Researcher: The target is a cytochrome c domain-containing protein from Verrucomicrobiota, possibly just one domain of it.

Target sequence: MKRGQAVYNRTCLACHQPTGAGLPPVFPPLAGSEWVAMDASVAVRNIVNGMVGPVSVKGVTYNGMMPPVGGVSDKDIADVITYVRNSFGNSGAEVTEEEVKAIKAKYADRKTPWTAEELKKDGAAAK

Starting binder: ESPRARLRRTHEANVRLNRRVIAESVAEERREGGFSDEDEREARRLFERSLRIAIYQVRRALQ

Backbone model:
Amino acid sequence: MKRGQAVYNRTCLACHQPTGAGLPPVFPPLAGSEWVAMDASVAVRNIVNGMVGPVSVKGVTYNGMMPPVGGVSDKDIADVITYVRNSFGNSGAEVTEEEVKAIKAKYADRKTPWTAEELKKDGAAAK
Amino acid sequence: ESPRARLRRTHEANVRLNRRVIAESVAEERREGGFSDEDEREARRLFERSLRIAIYQVRRALQ
Repeated sequence: MKRGQAVYNRTCLACHQPTGAGLPPVFPPLAGSEWVAMDASVAVRNIVNGMVGPVSVKGVTYNGMMPPVGGVSDKDIADVITYVRNSFGNSGAEVTEEEVKAIKAKYADRKTPWTAEELKKDGAAAK
Repeated sequence: ESPRARLRRTHEANVRLNRRVIAESVAEERREGGFSDEDEREARRLFERSLRIAIYQVRRALQ
């Protein structure tokens, strides 16, 4: 949790803020986000490749870009997702470094940002 | 106050807050040990990169 918070502060904070509230209508919230509750692959893919196009979060449509998050290791990714899943009023399962490695390997051929529809298609199943 | 003015004002306040939060985050990591000068430089570099991206996107939204 403390390690994940430090990663969050250097890579996510500027957009999603210390409270996870984002900056509507520019940056979506992580607090209470249905996207945060989805399978871990959604968050990993979002971090690795970024996201473009419209996305609905808690009934509000956002249409910016989340660029790939640079400068993070597989362990950093696991720790920050675990932090987000258990902060801001969210609750979710820990994400492990091994899980991150497996997800990155599965989608290694993807070179471009994801759309919301693409992420949902493969990622909606689990918490 | 208009929606655009509120967005700009809120964003500007957020930037000031974000800078305070990152400074305390780095200080805490240094207090806990095992956090080198190089680790601090990299952490600050990553934060500044993310901040530039955030500023750019808010500017676009205010157009």

Modeller: All structures and binding outcomes here come from computational prediction, and none is measured.

Researcher: Binder L7 rests against target L23 and V26, and binder F47 makes a backbone hydrogen bond with target R10. Does L7→A + F47→M improve complementarity?

Modeller: No, predicted binding worsens greatly, and no reliable pose emerges. Alanine probably leaves the target's hydrophobic loop uncovered, though methionine may contribute too.

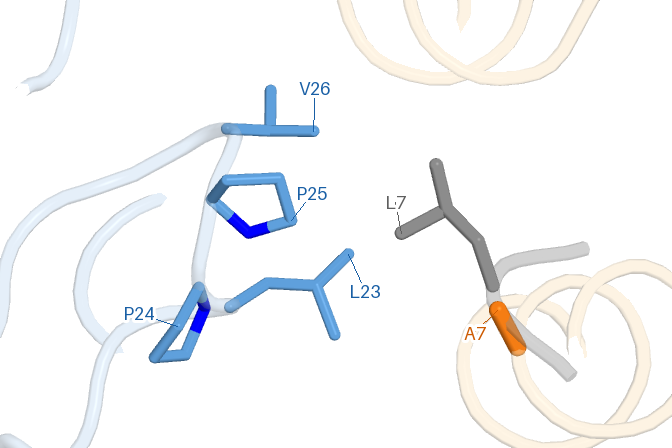
L7→A beside target L23, P24, P25 and V26, with old side chains gray, new ones orange and target residues blue in all close-ups. The close-ups each come from a single predicted structure, whose polar contacts are dashed; the discussion ignores those that don't recur across predictions.

Researcher: Binder L7 lies on that loop, S25 hydrogen-bonds to target N9, and A61 grazes target V26. What does L7→Y + S25→Q + A61→Y do to affinity?

Modeller: It raises predicted affinity, making this variant the parent, the design that further changes build on. Y7 covers target L23 through V26 and hydrogen-bonds to L23's backbone. Q25 keeps the bond to target N9 and reaches A6, while Y61 meets target P25 and V26. Aromatic rings often suit prolines, but the credit is shared.

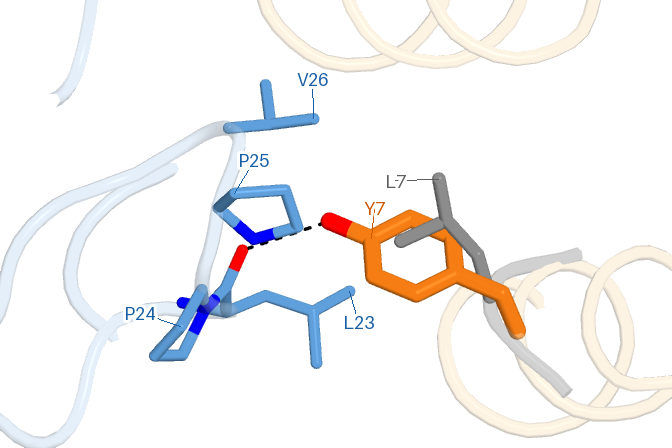
L7→Y beside target L23, P24, P25 and V26.

Researcher: Binder F35, in the loop between the helices, has no stable contact, while A54 sits against target A14 and F27. Predict the effect of F35→I + A54→K on complex formation.

Modeller: It is predicted to be strongly disfavoured. I35 stays clear, K54 adds a hydrogen bond to target A14's backbone, and binder E29 loses its salt bridge with target R10. A long, charged residue may fit poorly in this nonpolar spot.

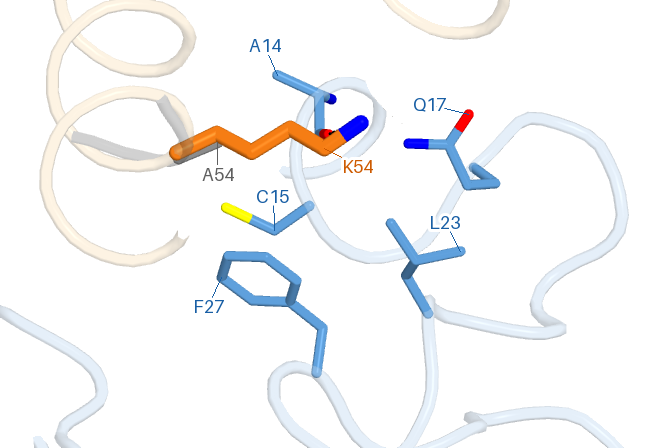
A54→K among target A14, C15, Q17, L23 and F27.

Researcher: Binder N14 touches target Q17, and A23 has no lasting contact. Does N14→L + A23→E help or spoil binding?

Modeller: It is predicted to help, and this becomes the parent. L14 reaches target L23 as well as Q17, and binder S50 now meets target T11. E23 makes no stable contact, so added hydrophobic packing is the likelier explanation.

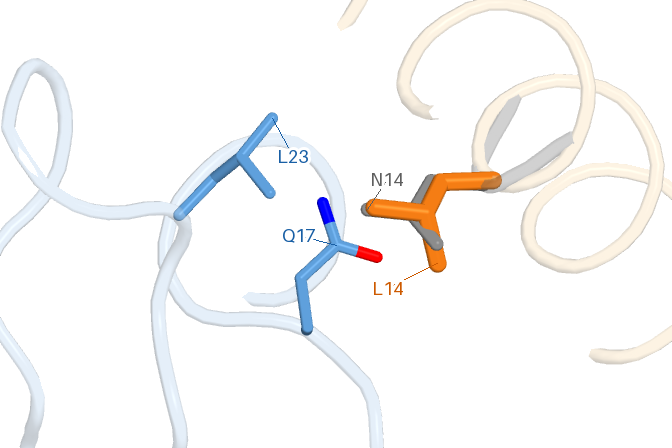
N14→L beside target Q17 and L23.

Researcher: Binder F35 brushes target R10, A54 meets target A14 and F27, and Y61 covers target P25 and V26. Does F35→P + A54→I + Y61→A improve the fit?

Modeller: No, modelled binding is far worse, with no dependable pose. Crowding at 54, lost ring contacts or a stiffened binder loop could each be responsible.

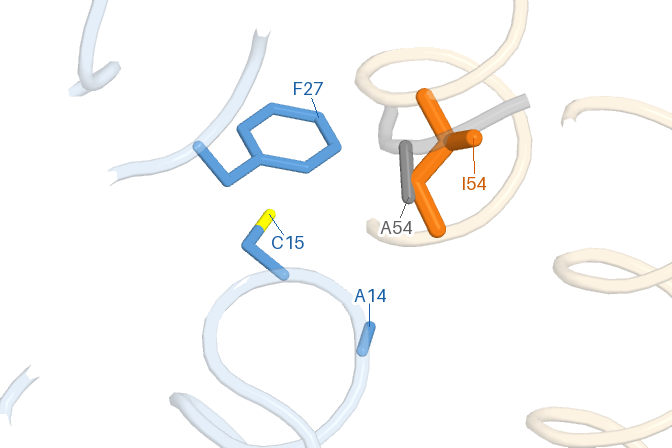
A54→I near target A14, C15 and F27.

Researcher: Binder I22 touches target N9, E29 pairs with target R10, and Q57 contacts target F27 and hydrogen-bonds to M65's backbone. How does I22→Q + E29→K + Q57→N affect affinity?

Modeller: Predicted affinity falls sharply, and the placement is uncertain. Lysine could repel target R10, and asparagine may be too short to reach target M65.

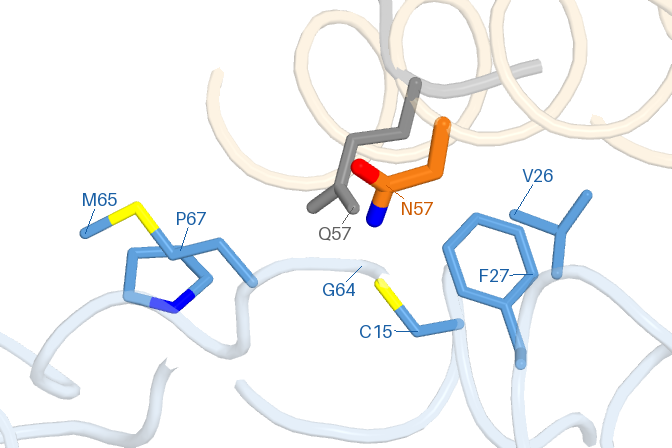
Q57→N, laid onto the parent's pose, near target V26, F27, M65 and P67.

Researcher: Binder L46 lies against target R10 and G71, and I53 against target P67. What is the forecast for L46→A + I53→L?

Modeller: Complex formation is predicted to be disfavoured. L53 still meets target P67, but A46 hardly reaches R10, suggesting that position 46 needs more bulk.

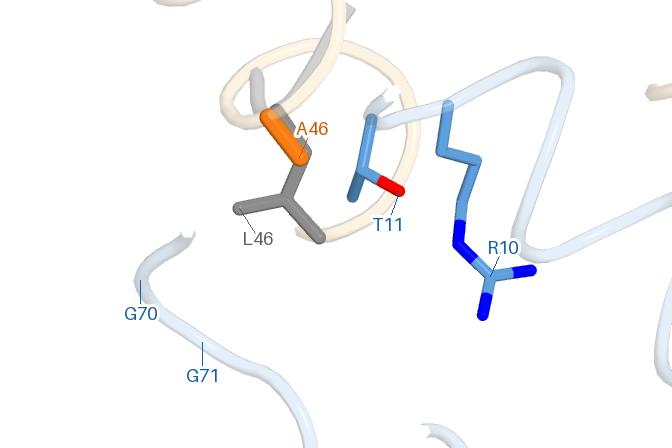
L46→A near target R10, T11, G70 and G71.

Researcher: Binder L17 touches target P18, F47 has its backbone bond to target R10, and R49 skims target P68 and G70. Is L17→N + F47→V + R49→Y helpful or harmful?

Modeller: Very harmful, by prediction. N17 only grazes target Q17, V47 touches target R10 without the bond, and Y49 finds no steady partner. Despite new contacts elsewhere, binder Y7 loses target L23 and P24, hinting that the binder shifts.

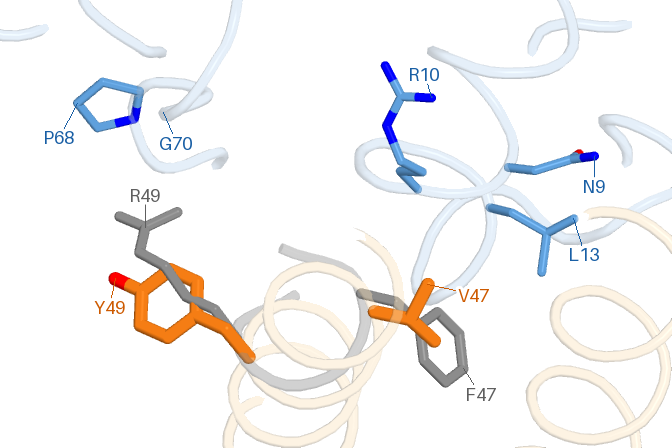
F47→V + R49→Y near target N9, R10, L13, P68 and G70.

Researcher: Binder Q57 lies on target F27 and bonds to M65's backbone. Does Q57→L alone improve complementarity?

Modeller: No, predicted binding is much worse. L57 contacts target F27, M65 and P67, but cannot form that hydrogen bond, and binder Y7 again loses target L23 and P24. The bond probably positions the binder in a way that extra packing cannot.

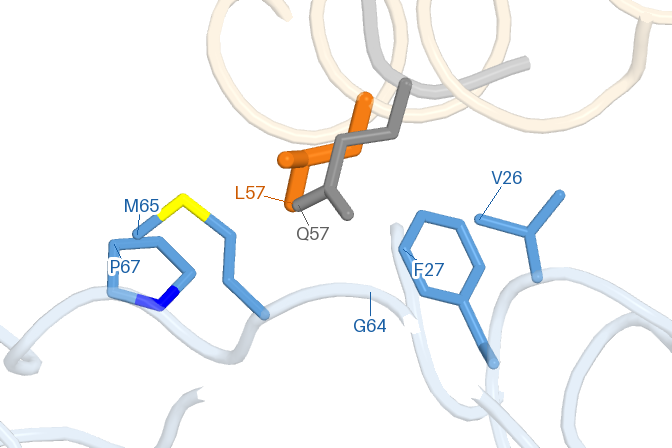
Q57→L among target V26, F27, G64, M65 and P67.

Researcher: Binder Q25 meets target A6 and bonds to N9, while L46 touches target R10 and G71. What does Q25→Y + L46→A do to affinity?

Modeller: It lowers predicted affinity greatly, leaving no trustworthy pose. The earlier variant with L46→A suffered less, so the ring at 25 may fit poorly against the target's helix.

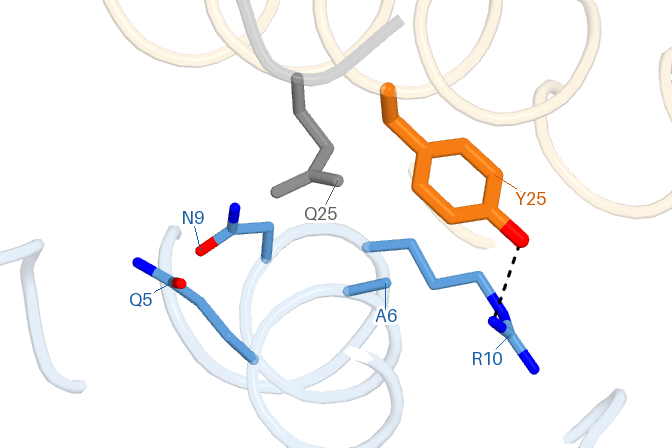
Q25→Y beside target Q5, A6, N9 and R10.

Researcher: Binder Y7 spans target L23 through V26, L14 touches target Q17 and L23, and F35 brushes target R10. Predict the outcome of Y7→F + L14→I + F35→Y.

Modeller: Complex formation is expected to be heavily disfavoured. F7 keeps only target L23 and V26, I14 scarcely reaches its partners, and Y35 has none. Binder E29's salt bridge also goes. The missing hydroxyl and isoleucine's different branching may both matter.

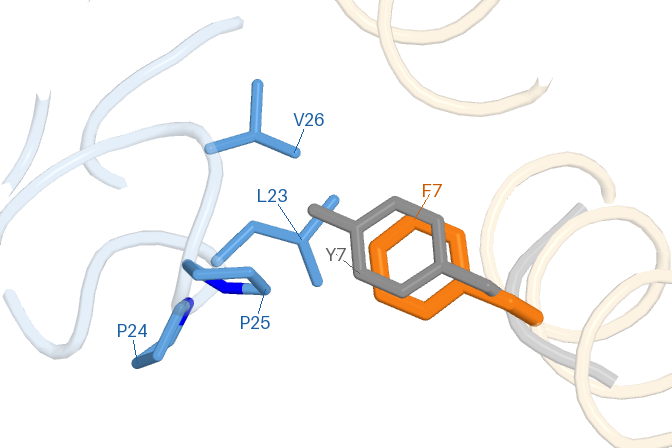
Y7→F beside target L23, P24, P25 and V26.

Researcher: Binder Y7 hydrogen-bonds to target L23's backbone, and N18 touches target L13 and bonds to Q17. Does Y7→L + N18→T improve or spoil binding?

Modeller: It spoils predicted binding. L7 retains only target L23, and T18 only target L13. Both hydrogen bonds vanish, plausibly loosening the binder's first helix.

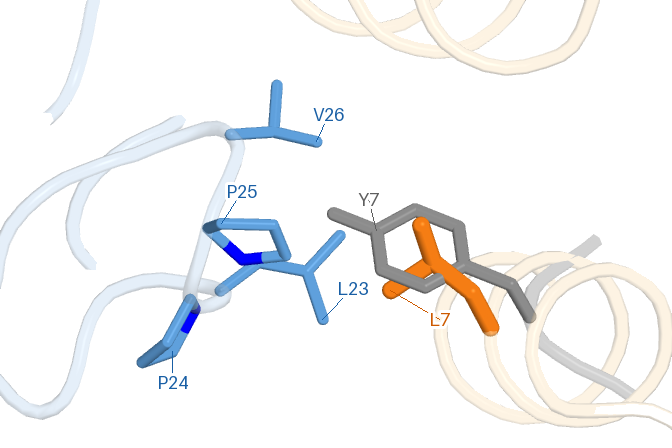
Y7→L beside target L23, P24, P25 and V26.

Researcher: Binder L17 rests on target P18, and V58 on target F27. Does L17→E + V58→T give a better fit?

Modeller: No, computed binding worsens. Both replacements make only glancing contact, and their polarity probably suits these nonpolar rings less well.

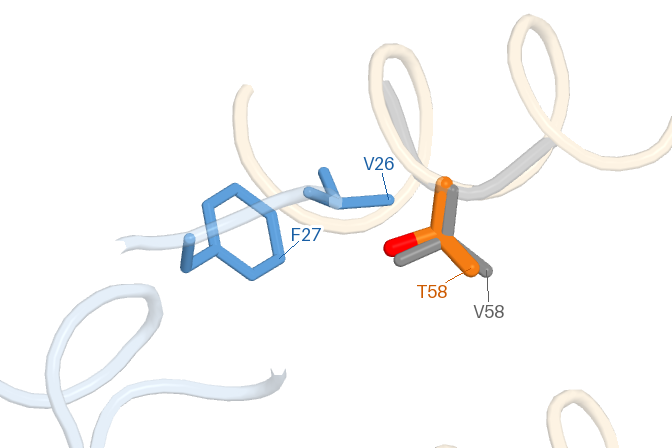
V58→T near target V26 and F27.

Researcher: Binder I22 contacts target N9, S50 target T11, and Y61 target P25 and V26. What happens to affinity with I22→N + S50→T + Y61→L?

Modeller: Predicted affinity drops steeply. N22 disengages, and L61 loses target P25. T50 gains a hydrogen bond to target R10's backbone while binder F47 loses its own, so the new bond may merely replace one as packing shrinks.

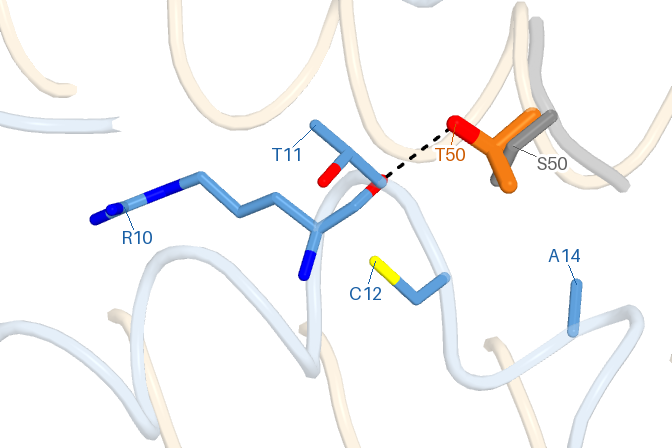
S50→T near target R10, T11, C12 and A14.

Researcher: Binder L14 lies against target Q17 and L23, and N18 bonds to target Q17. How should L14→Q + N18→T affect complex formation?

Modeller: It is predicted to be disfavoured. Q14 keeps its neighbours and adds hydrogen bonds to target Q17 and G22's backbone, but T18 loses its bond. Both variants with N18→T fare worse, which suggests asparagine matters, although neither isolates it.

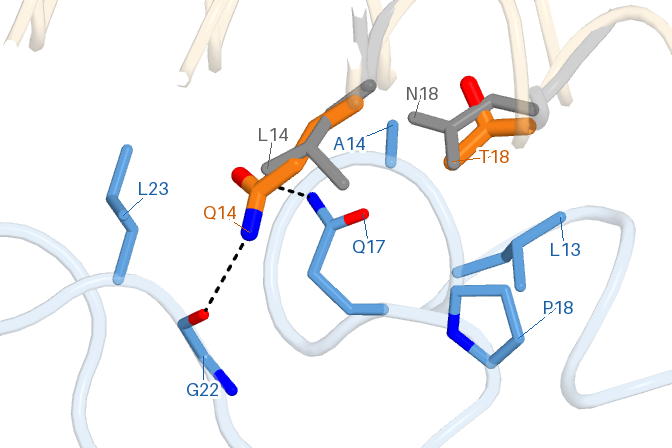
L14→Q + N18→T near target L13, Q17, G22 and L23.

Researcher: Binder R59 has no stable target contact. Does R59→E help or hurt?

Modeller: Neither, according to the prediction, so the parent stays. E59 also makes no lasting contact, presumably why the charge reversal matters little.

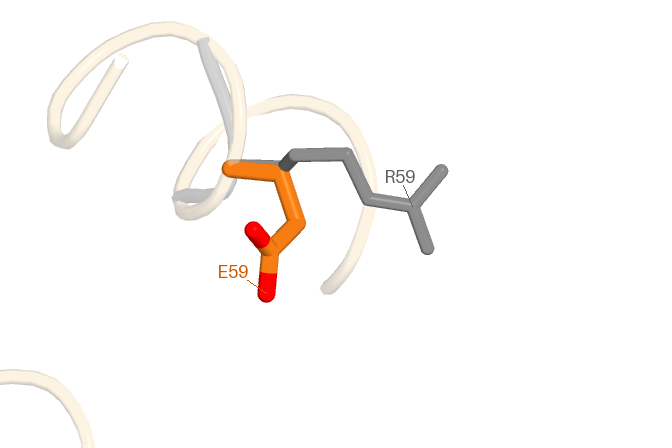
R59→E, with no target residue close enough to draw.

Researcher: Binder I22 sits against target N9. Does I22→F improve complementarity?

Modeller: Yes, predicted binding improves, and this becomes the parent. F22 only brushes target N9, R10 and L13, while binder Q25 gains packing against N9. These light contacts do not clearly explain the gain.

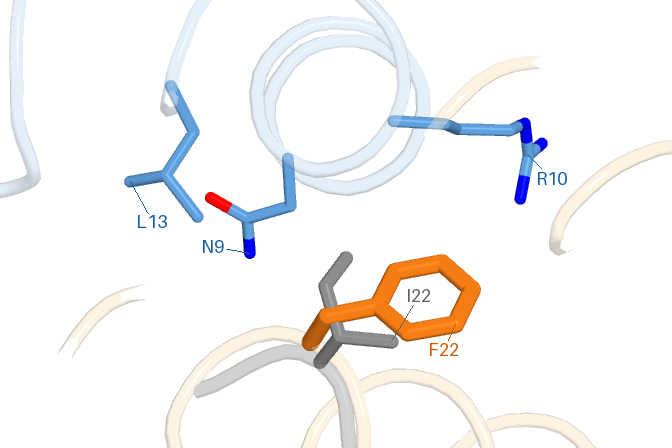
I22→F near target N9, R10 and L13.

Researcher: Binder I53 touches target P67. What does I53→V do to affinity?

Modeller: Nothing meaningful; predicted affinity holds steady, and the parent keeps isoleucine. V53 still meets target P67, so the smaller side chain seems sufficient.

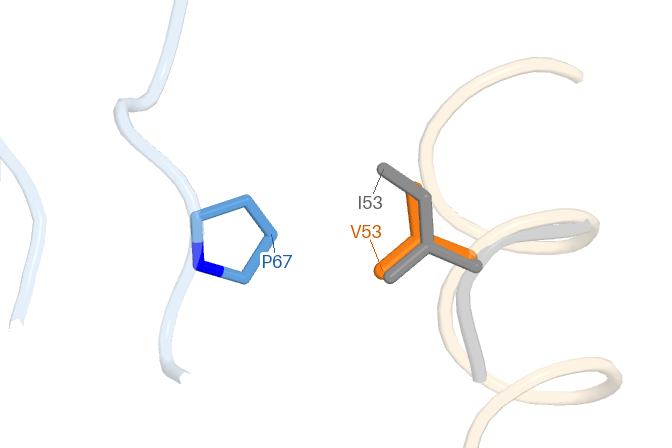
I53→V beside target P67.

Researcher: Which design is best overall?

Modeller: The one carrying L7→Y + N14→L + I22→F + A23→E + S25→Q + A61→Y. Its modelled interface is confident, and it is predicted to bind far better than the start.

Final binder: ESPRARYRRTHEALVRLNRRVFEEQVAEERREGGFSDEDEREARRLFERSLRIAIYQVRRYLQ

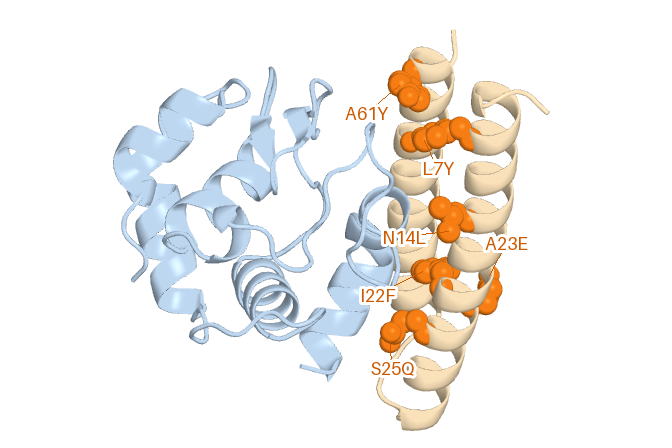
The final complex, target pale blue and binder pale orange, with side chains that differ from the start as orange spheres.

Researcher: What does this target want from a binder?

Modeller: The predictions favour hydrophobic cover for the target's loop from L23 to F27: binder tyrosines at 7 and 61, leucine at 14 and valine at 58. Binder L17, L46 and isoleucine or valine at 53 cover target P18, R10 and P67 respectively. Phenylalanine is preferred to isoleucine at 22, and 54 seems best kept small.

They also favour well-placed polar groups: binder Q57 and Y7 bond to the target's backbone, N18 and Q25 to target Q17 and N9, and E29 and E32 pair with target R10 and K2.

They argue against trading Q57's hydrogen bond for hydrophobic contact. Less certainly, since those changes come in groups, they discourage shrinking the nonpolar contacts to alanine, making them polar, or putting positive charge opposite target R10. An added hydrogen bond does not by itself guarantee better predicted binding.